# Side-chain changes in a minibinder against RuvC

A tyrosine on one helix of the crossover junction endodeoxyribonuclease RuvC from Thermoactinomycetaceae marked the site addressed by this 93-residue minibinder. All structures and binding effects described here were computed, not measured.

Target sequence: MTKRYLGLDLSISRPGFAVLEIKRRKPVLIFCRHIKTNAKLSHGDRLAHIKAHVDALRYDYGPFDAVIREKAFHNARVNATAGGYKVAGIIDYTLRGYDIVEIANSTVKKSLTDNGRADKWEVEREVKRWFPSQDFKTDDESDAVAVCLTYLLRENLINDARG

Starting binder: MSRVAMALSPEQVEFIRANYSEAAAAVRAFAEQDEDYSDISTDADVERAVDTIIEAGARGDLRDRRLRILLYYFYSVVAGDADDLERGSRRRR

Folding the sequences together gives this model.
């Protein structure tokens, strides 16, 4: 019996998607991509584009045992935060039949690097150590893997790769 | 990793045919903004994509992930009913 988990990086411009399986308490990365939306289009059009990709991903790789995303960032700085909330909204709607787990960015950092204030490159380095043969095209891809790995470690579903 | 074929019901096929111009417009709009669809650039390409979706879907053999994404987009923007597409395709898995 193979369990599957969807990890998501929330960006209206360049969202990342990762699907992980568990085999013998080891994570297996079976899908990892980002998409780019057109910044000249409305947020509604970009969300529809993202939704179509999510619907197809669920069809091809689902069902998922959990869906994991970062908590939307809480900052008075406006536009990047607003886009992230809108993507979170379309994801939560589209996948409303699933358990959707939110994980704080600092929790991902602490889980993977032992430092809740780690730089993004440190998180990316640790993800690459888990999947050394994977060619991550953007940090959006590795971030989607990172949030999913954090969940799997927290739930004691996989062994820690470092030991 | 798993490859699945999507089958469209006769009602879904009829819906796409009845809304062919809207399907073509949706395919065009999606392909113009997504670099993975650069091979869909002319009106003939757009019509071929829609026709392939209909024909392969009717046969229960719509395997092309890119075409399935286009179909989901069409349903979201035209029908507002991608859940119904999802439910129909699940019965054929």
């Amino acid at each position: 019996m193979t369990k599957r988990y969807l990890g998501l990086d929330l960006s209206i411009s360049r969202p990342g998607f990762a699907v992980l399986e568990i085999k013998r308490r080891k994570p297996v990365l079976i899908f990892c991509r980002h998409i780019k939306t057109n910044a000249k289009l409305s947020h509604g059009d970009r969300l529809a584009h993202i939704k179509a990709h999510v619907d197809a991903l669920r069809y091809d790789y689902g069902p998922f045992d959990a869906v994991i995303r970062e908590k939307a960032f809480h900052n008075a700085r406006v536009n990047a935060t607003a886009g992230g909330y809108k993507v979170a909204g379309i994801i939560d709607y589209t996948l409303r039949g699933y358990d959707i787990v939110e994980i704080a960015n600092s929790t991902v950092k602490k889980s993977l690097t032992d430092n809740g204030r780690a730089d993004k490159w440190e998180v990316e380095r640790e993800v690459k150590r888990w999947f050394p043969s994977q060619d991550f095209k953007t940090d959006d891809e590795s971030d989607a893997v990172a949030v999913c790995l954090t969940y799997l470690l927290r739930e004691n579903l996989i062994n820690d790769a470092r030991g | 990793m798993s490859r699945v074929a999507m089958a469209l019901s006769p009602e879904q096929v009829e819906f796409i045919r009845a809304n062919y111009s809207e399907a073509a417009a949706a395919v065009r709009a999606f392909a113009e903004q997504d670099e993975d669809y650069s091979d869909i650039s002319t009106d003939a390409d757009v019509e071929r994509a829609v026709d392939t979706i209909i024909e392969a879907g009717a046969r229960g053999d719509l395997r092309d992930r890119r075409l399935r994404i286009l179909l989901y987009y069409f349903y979201s923007v035209v029908a507002g009913d991608a859940d119904d597409l999802e439910r129909g395709s699940r019965r054929r898995r």

Initially, the binder's third helix lay against the target helix carrying that tyrosine, Y59, while its first helix and following loop met target H49 and H53. Each design changed binder residues in the parent, the best design up to that point.

## V4→T + Q33→R + V46→I + L71→F

Binder V4 touched target Y59, and Q33 touched target N38, L41 and H49; V46 and L71 had no stable contacts. According to the prediction, these changes made the binder worse at holding the target. T4 left Y59, R33 kept only L41, and binder D34 lost its hydrogen bond to target H53, any of which may have contributed.

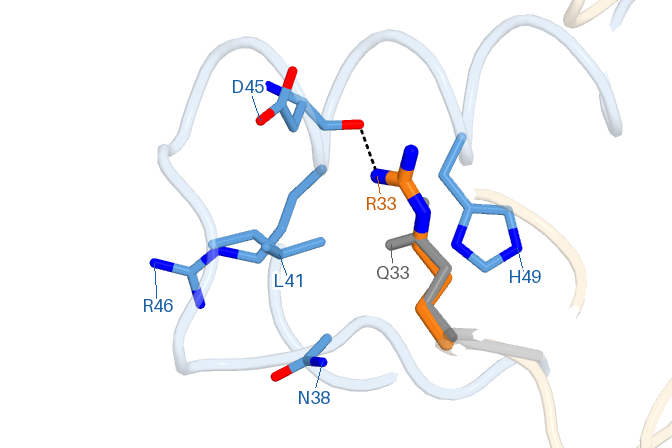
Q33→R near target N38, L41, D45, R46 and H49, with the old side chain gray, the new one orange and target residues blue. In every panel, a dashed line is a polar contact in that particular model; some don't hold up in repeat predictions, and the text doesn't count them.

## R3→E + A44→E + A82→S

Binder R3 and A44 lacked stable contacts, while A82 in helix 4 grazed target K51 and D55. Together the changes were predicted to help binding, and this design became the parent. S82 hydrogen-bonded to both charged residues, which a methyl group cannot do, and binder R90 and R91 gained backbone hydrogen bonds with target Y59. The serine's own share was not isolated.

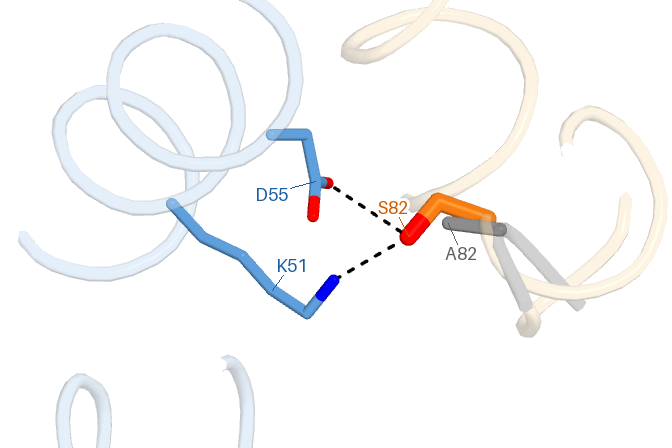
A82→S beside target K51 and D55.

## M1→W + D34→N + Y72→L + S82→L

Binder M1 touched target Y61, and D34 hydrogen-bonded to target H49 and H53. Y72 in helix 3 covered target A52, D55, A56 and Y59, and S82 held its new bonds. As a result of the changes, predicted affinity fell sharply. W1 made only glancing contact, N34 lost H53, L72 lost A52 and Y59, and L82 lost both partners. Polar and aromatic contacts disappeared together, obscuring the cause.

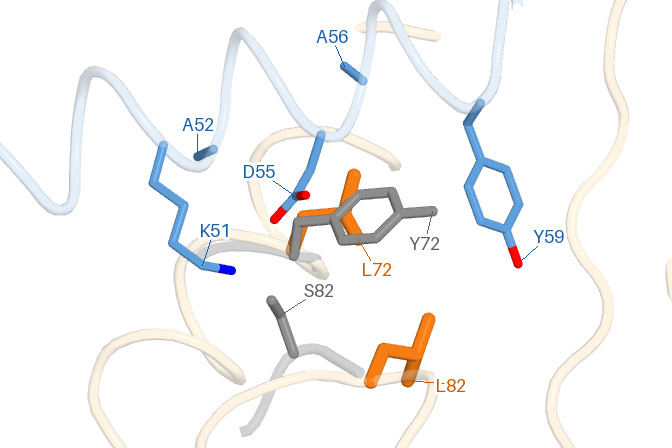
Y72→L and S82→L with target K51, A52, D55, A56 and Y59.

## M1→Q + Y72→L + S82→A

Binder M1, Y72 and S82 began with those same contacts. Predicted binding, given these replacements, stayed about level, and the parent was kept. Q1 left the target, L72 touched only target D55 and A56, and A82 formed no hydrogen bonds. This tolerance suggested that the preceding loss involved W1, N34 or the bulky L82.

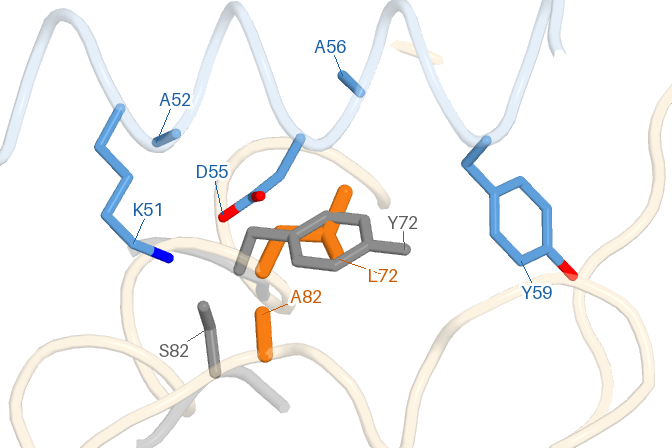
Y72→L and S82→A with target K51, A52, D55, A56 and Y59.

## A56→E

Binder A56, in helix 2, had no stable target contact. The prediction was that glutamate made the binder worse at holding the target. E56 also stayed clear, while binder R90 and R91 lost their bonds to target Y59 and bonds appeared elsewhere. The effect was presumably indirect.

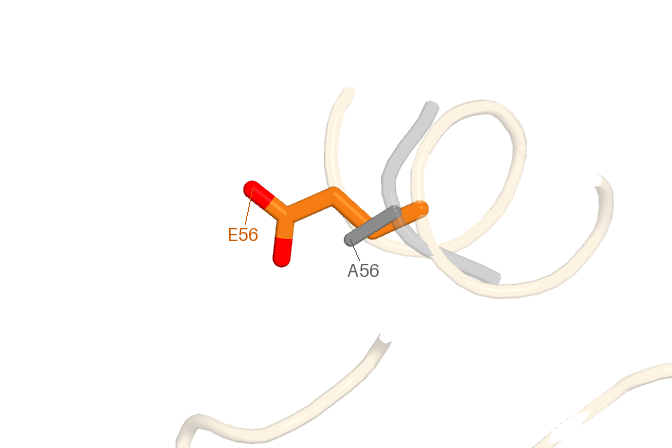
Binder A56→E, with no target residue close enough to draw.

## Y73→Q + S76→E + S82→T

In helix 3, binder Y73 rested on target A48 and A52, and S76 grazed target K51 and D55, the partners of S82. These changes were expected to hurt binding severely, and no reliable arrangement of the complex emerged. Removing a ring from the small alanines and placing an acid near D55 were both plausible causes.

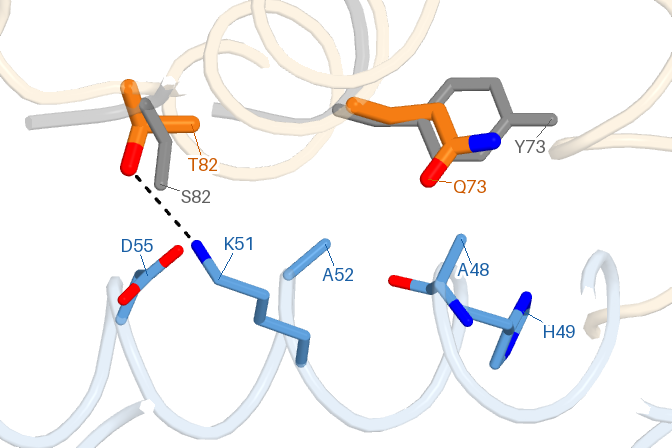
Y73→Q and S82→T with target A48, H49, K51, A52 and D55.

## F30→Y + I69→V + E86→L

Binder F30 lay against target H49, I69 spanned target A52, H53 and A56, and E86 formed a salt bridge with target R58. Predicted affinity decreased greatly as a result of the changes. Y30 added a hydrogen bond to H49 and L86 packed against target D55, R58 and Y59, but the shorter V69 reached only A52. Poorer central packing and the missing charge pair may have outweighed the additions.

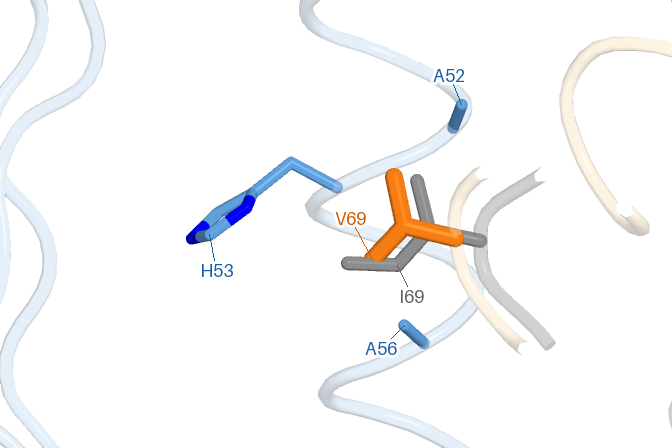
I69→V with target A52, H53 and A56.

## F30→Y + E35→Q + R65→Q + E86→R

Binder F30 touched target H49, and E35 grazed target K36. R65 lay on target F31 and paired with D60, while E86 paired with target R58. With these changes, modelled binding dropped steeply, leaving the binder's placement uncertain. Neutralizing R65 and setting a positive charge opposite R58 probably spoiled the charge match.

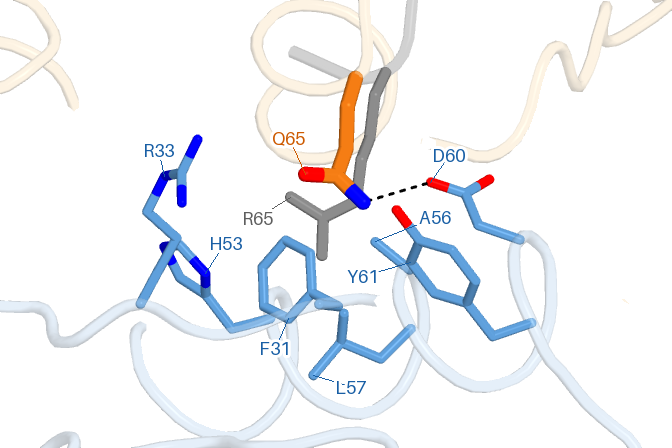
R65→Q with target F31, R33, H53, A56, L57, D60 and Y61.

## V4→S + A5→P + Y72→F

Binder V4 touched target Y59 and D60, A5 grazed Y59, and Y72 covered the target helix from A52 to Y59. According to the prediction, the changes left the binder's hold about the same, and they were not retained. S4 and P5 only brushed Y59. F72 lost A52 but kept D55, A56 and Y59, suggesting that the hydroxyl was dispensable here.

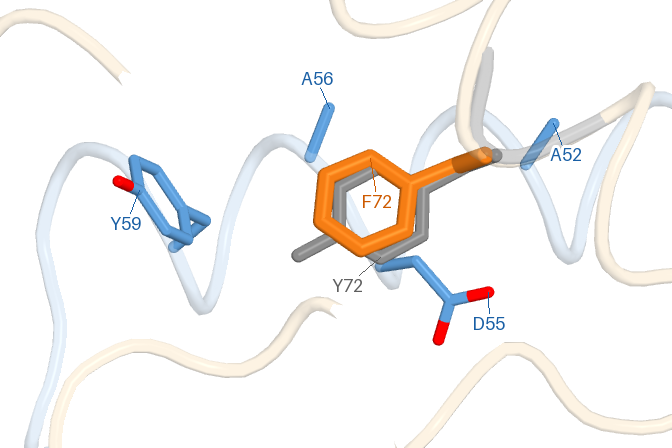
Y72→F with target A52, D55, A56 and Y59.

## Y37→F

Binder Y37, in the loop after helix 1, had no stable target contact. Removing its hydroxyl was predicted to help binding, giving a new parent. F37 lightly touched target H53, and binder A5 regained a backbone hydrogen bond to target Y59. A less polar ring may have settled better beside the histidine, although so faint a contact explained little.

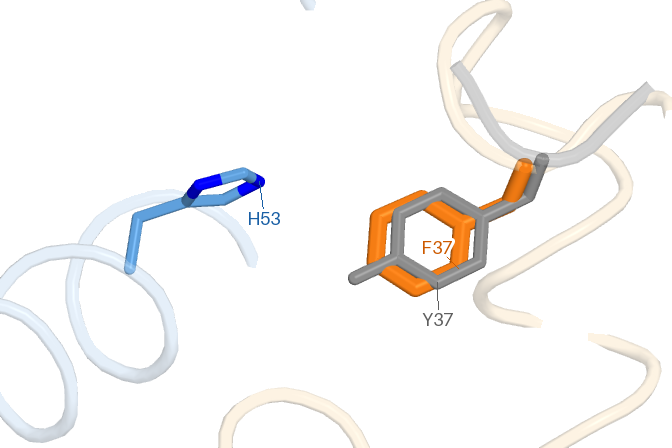
Y37→F beside target H53.

## I16→L + D61→R + Y75→F + A79→V

None of these binder residues, in helix 1, a loop and helix 3, contacted the target stably. As a result of the changes, computed affinity increased, and all were carried forward. The replacements also stayed off the target, so contacts did not explain the gain; better internal packing was one possibility.

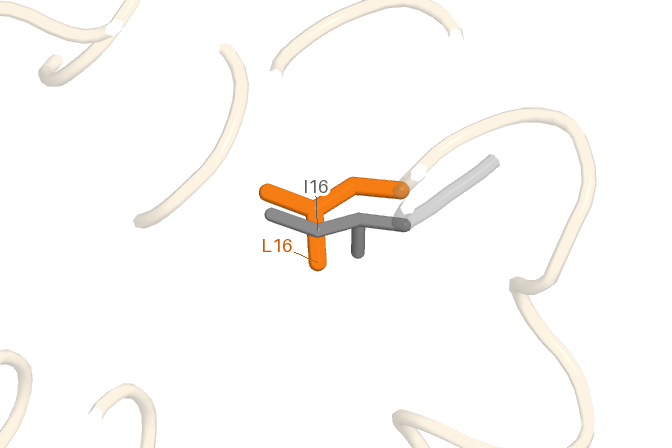
Binder I16→L, with no target residue close enough to draw.

## A5→R + D36→I + Y73→D + R90→E

Binder A5 grazed target Y59, D36 had no stable partner, Y73 covered target A48 and A52, and R90 made a backbone hydrogen bond with Y59. Given these changes, predicted binding dropped drastically, and the complex could not be modelled with confidence. As with Q73 earlier, a polar residue had replaced the ring over the alanines, implicating Y73 without isolating it.

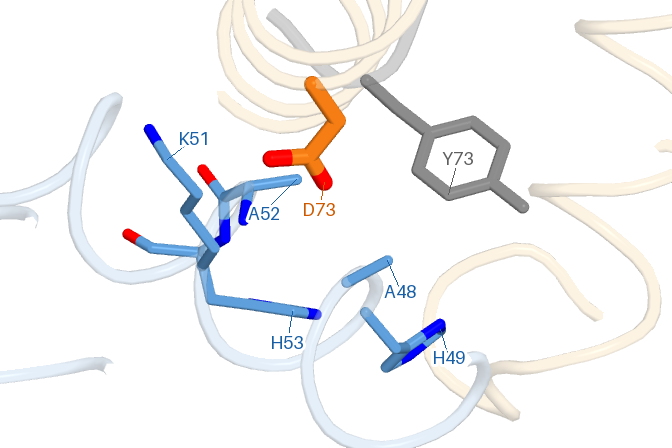
Y73→D, laid onto the parent's pose, with target A48, H49, K51, A52 and H53.

## R68→Y

Binder R68 in helix 3 lay against target Y59 and formed a salt bridge with D60. In the prediction, tyrosine made the binder far worse at holding the target. Y68 touched both residues but could not pair charges, and binder R65 shifted from D60 toward target Y61. Packing apparently could not replace the positive charge.

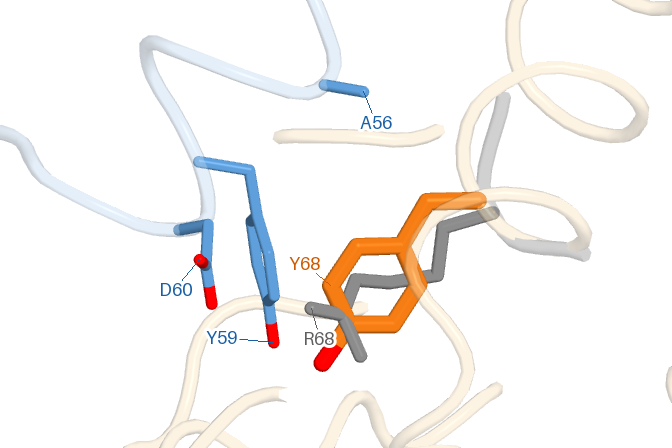
R68→Y with target A56, Y59 and D60.

## M6→F + Y72→F + E86→S + R91→S

Binder M6, Y72 and R91 all touched target Y59, R91 also bonded to the target backbone at Y59 and G62, and E86 paired with target R58. The combination was predicted to hurt binding badly. F6 and F72 kept their predecessors' contacts, but S86 left the target, S91 only brushed Y59, and binder S82 and D83 lost their polar partners. The two serines were therefore the likelier causes.

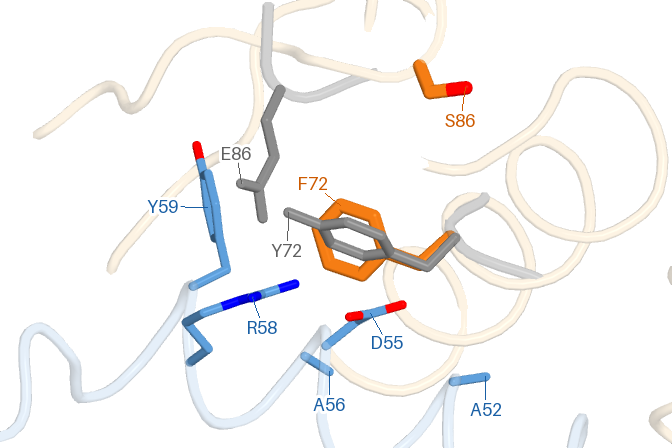
Y72→F and E86→S with target A52, D55, A56, R58 and Y59.

## M6→F + E35→D + Y72→L + E86→S

Binder M6 and Y72 touched target Y59, while E35 and E86 paired with target K36 and R58, respectively. Expected affinity decreased sharply as a result of the changes. F6 and D35 preserved their contacts, but L72 lost Y59 and S86 lost R58. The hydrogen bonds of binder S82 vanished again, suggesting that E86 helped position helix 4.

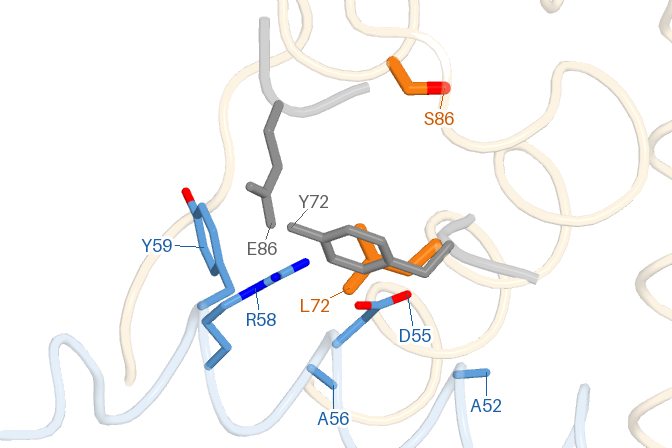
Y72→L and E86→S with target A52, D55, A56, R58 and Y59.

## Y72→L

Binder Y72 covered target D55, A56 and Y59. Given leucine alone, predicted binding dropped steeply. L72 missed Y59, as did binder R91, and binder I69 lost target H53. The ring probably supported neighbouring contacts in this parent. Because leucine had been tolerated earlier alongside Q1 and A82, its cost appeared to depend on the surrounding sequence.

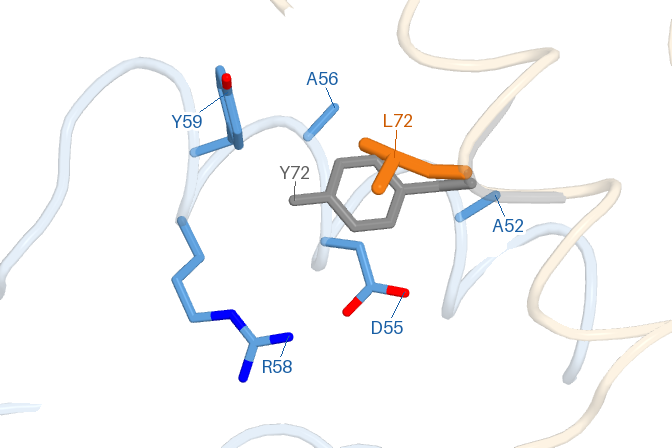
Y72→L with target A52, D55, A56, R58 and Y59.

## Final design and site preferences

The best design carried R3→E + I16→L + Y37→F + A44→E + D61→R + Y75→F + A79→V + A82→S. It was predicted to bind far better than the starting binder, with a confidently modelled interface.

Final binder: MSEVAMALSPEQVEFLRANYSEAAAAVRAFAEQDEDFSDISTDEDVERAVDTIIEAGARGRLRDRRLRILLYYFFSVVVGDSDDLERGSRRRR

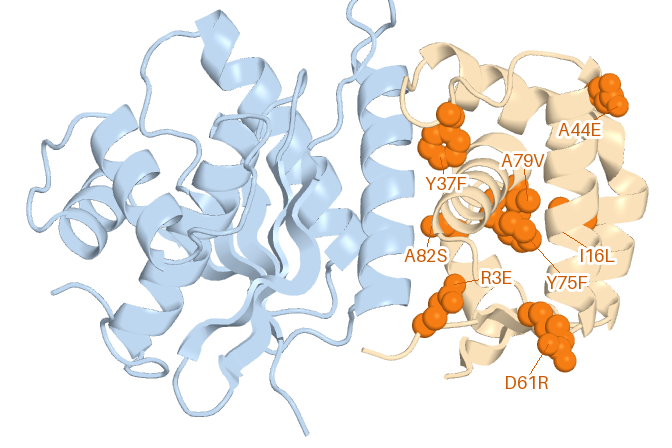
The final complex, with the target pale blue, the binder pale orange and side chains differing from the start as orange spheres.

The predictions favored a hydrophobic face on binder helix 3: isoleucine at 69 over target A52, H53 and A56, an aromatic ring at 72 reaching target Y59, and tyrosine at 73 over target A48 and A52. Around it, they favored arginine at 68 for target D60, glutamate at 86 for target R58, and a small residue, preferably serine, at 82 beside target K51 and D55. Binder F30, Q33 and D34 met the target histidines, with phenylalanine preferred at nearby 37, while R65 lay on target F31 and R91 on Y59.

Single changes argued against tyrosine at binder 68, glutamate at 56 and, in the final background, leucine at 72. Combined changes argued, less directly, against polar replacements at 73, shortening I69, bulk at 82 and loss of the negative charge at 86.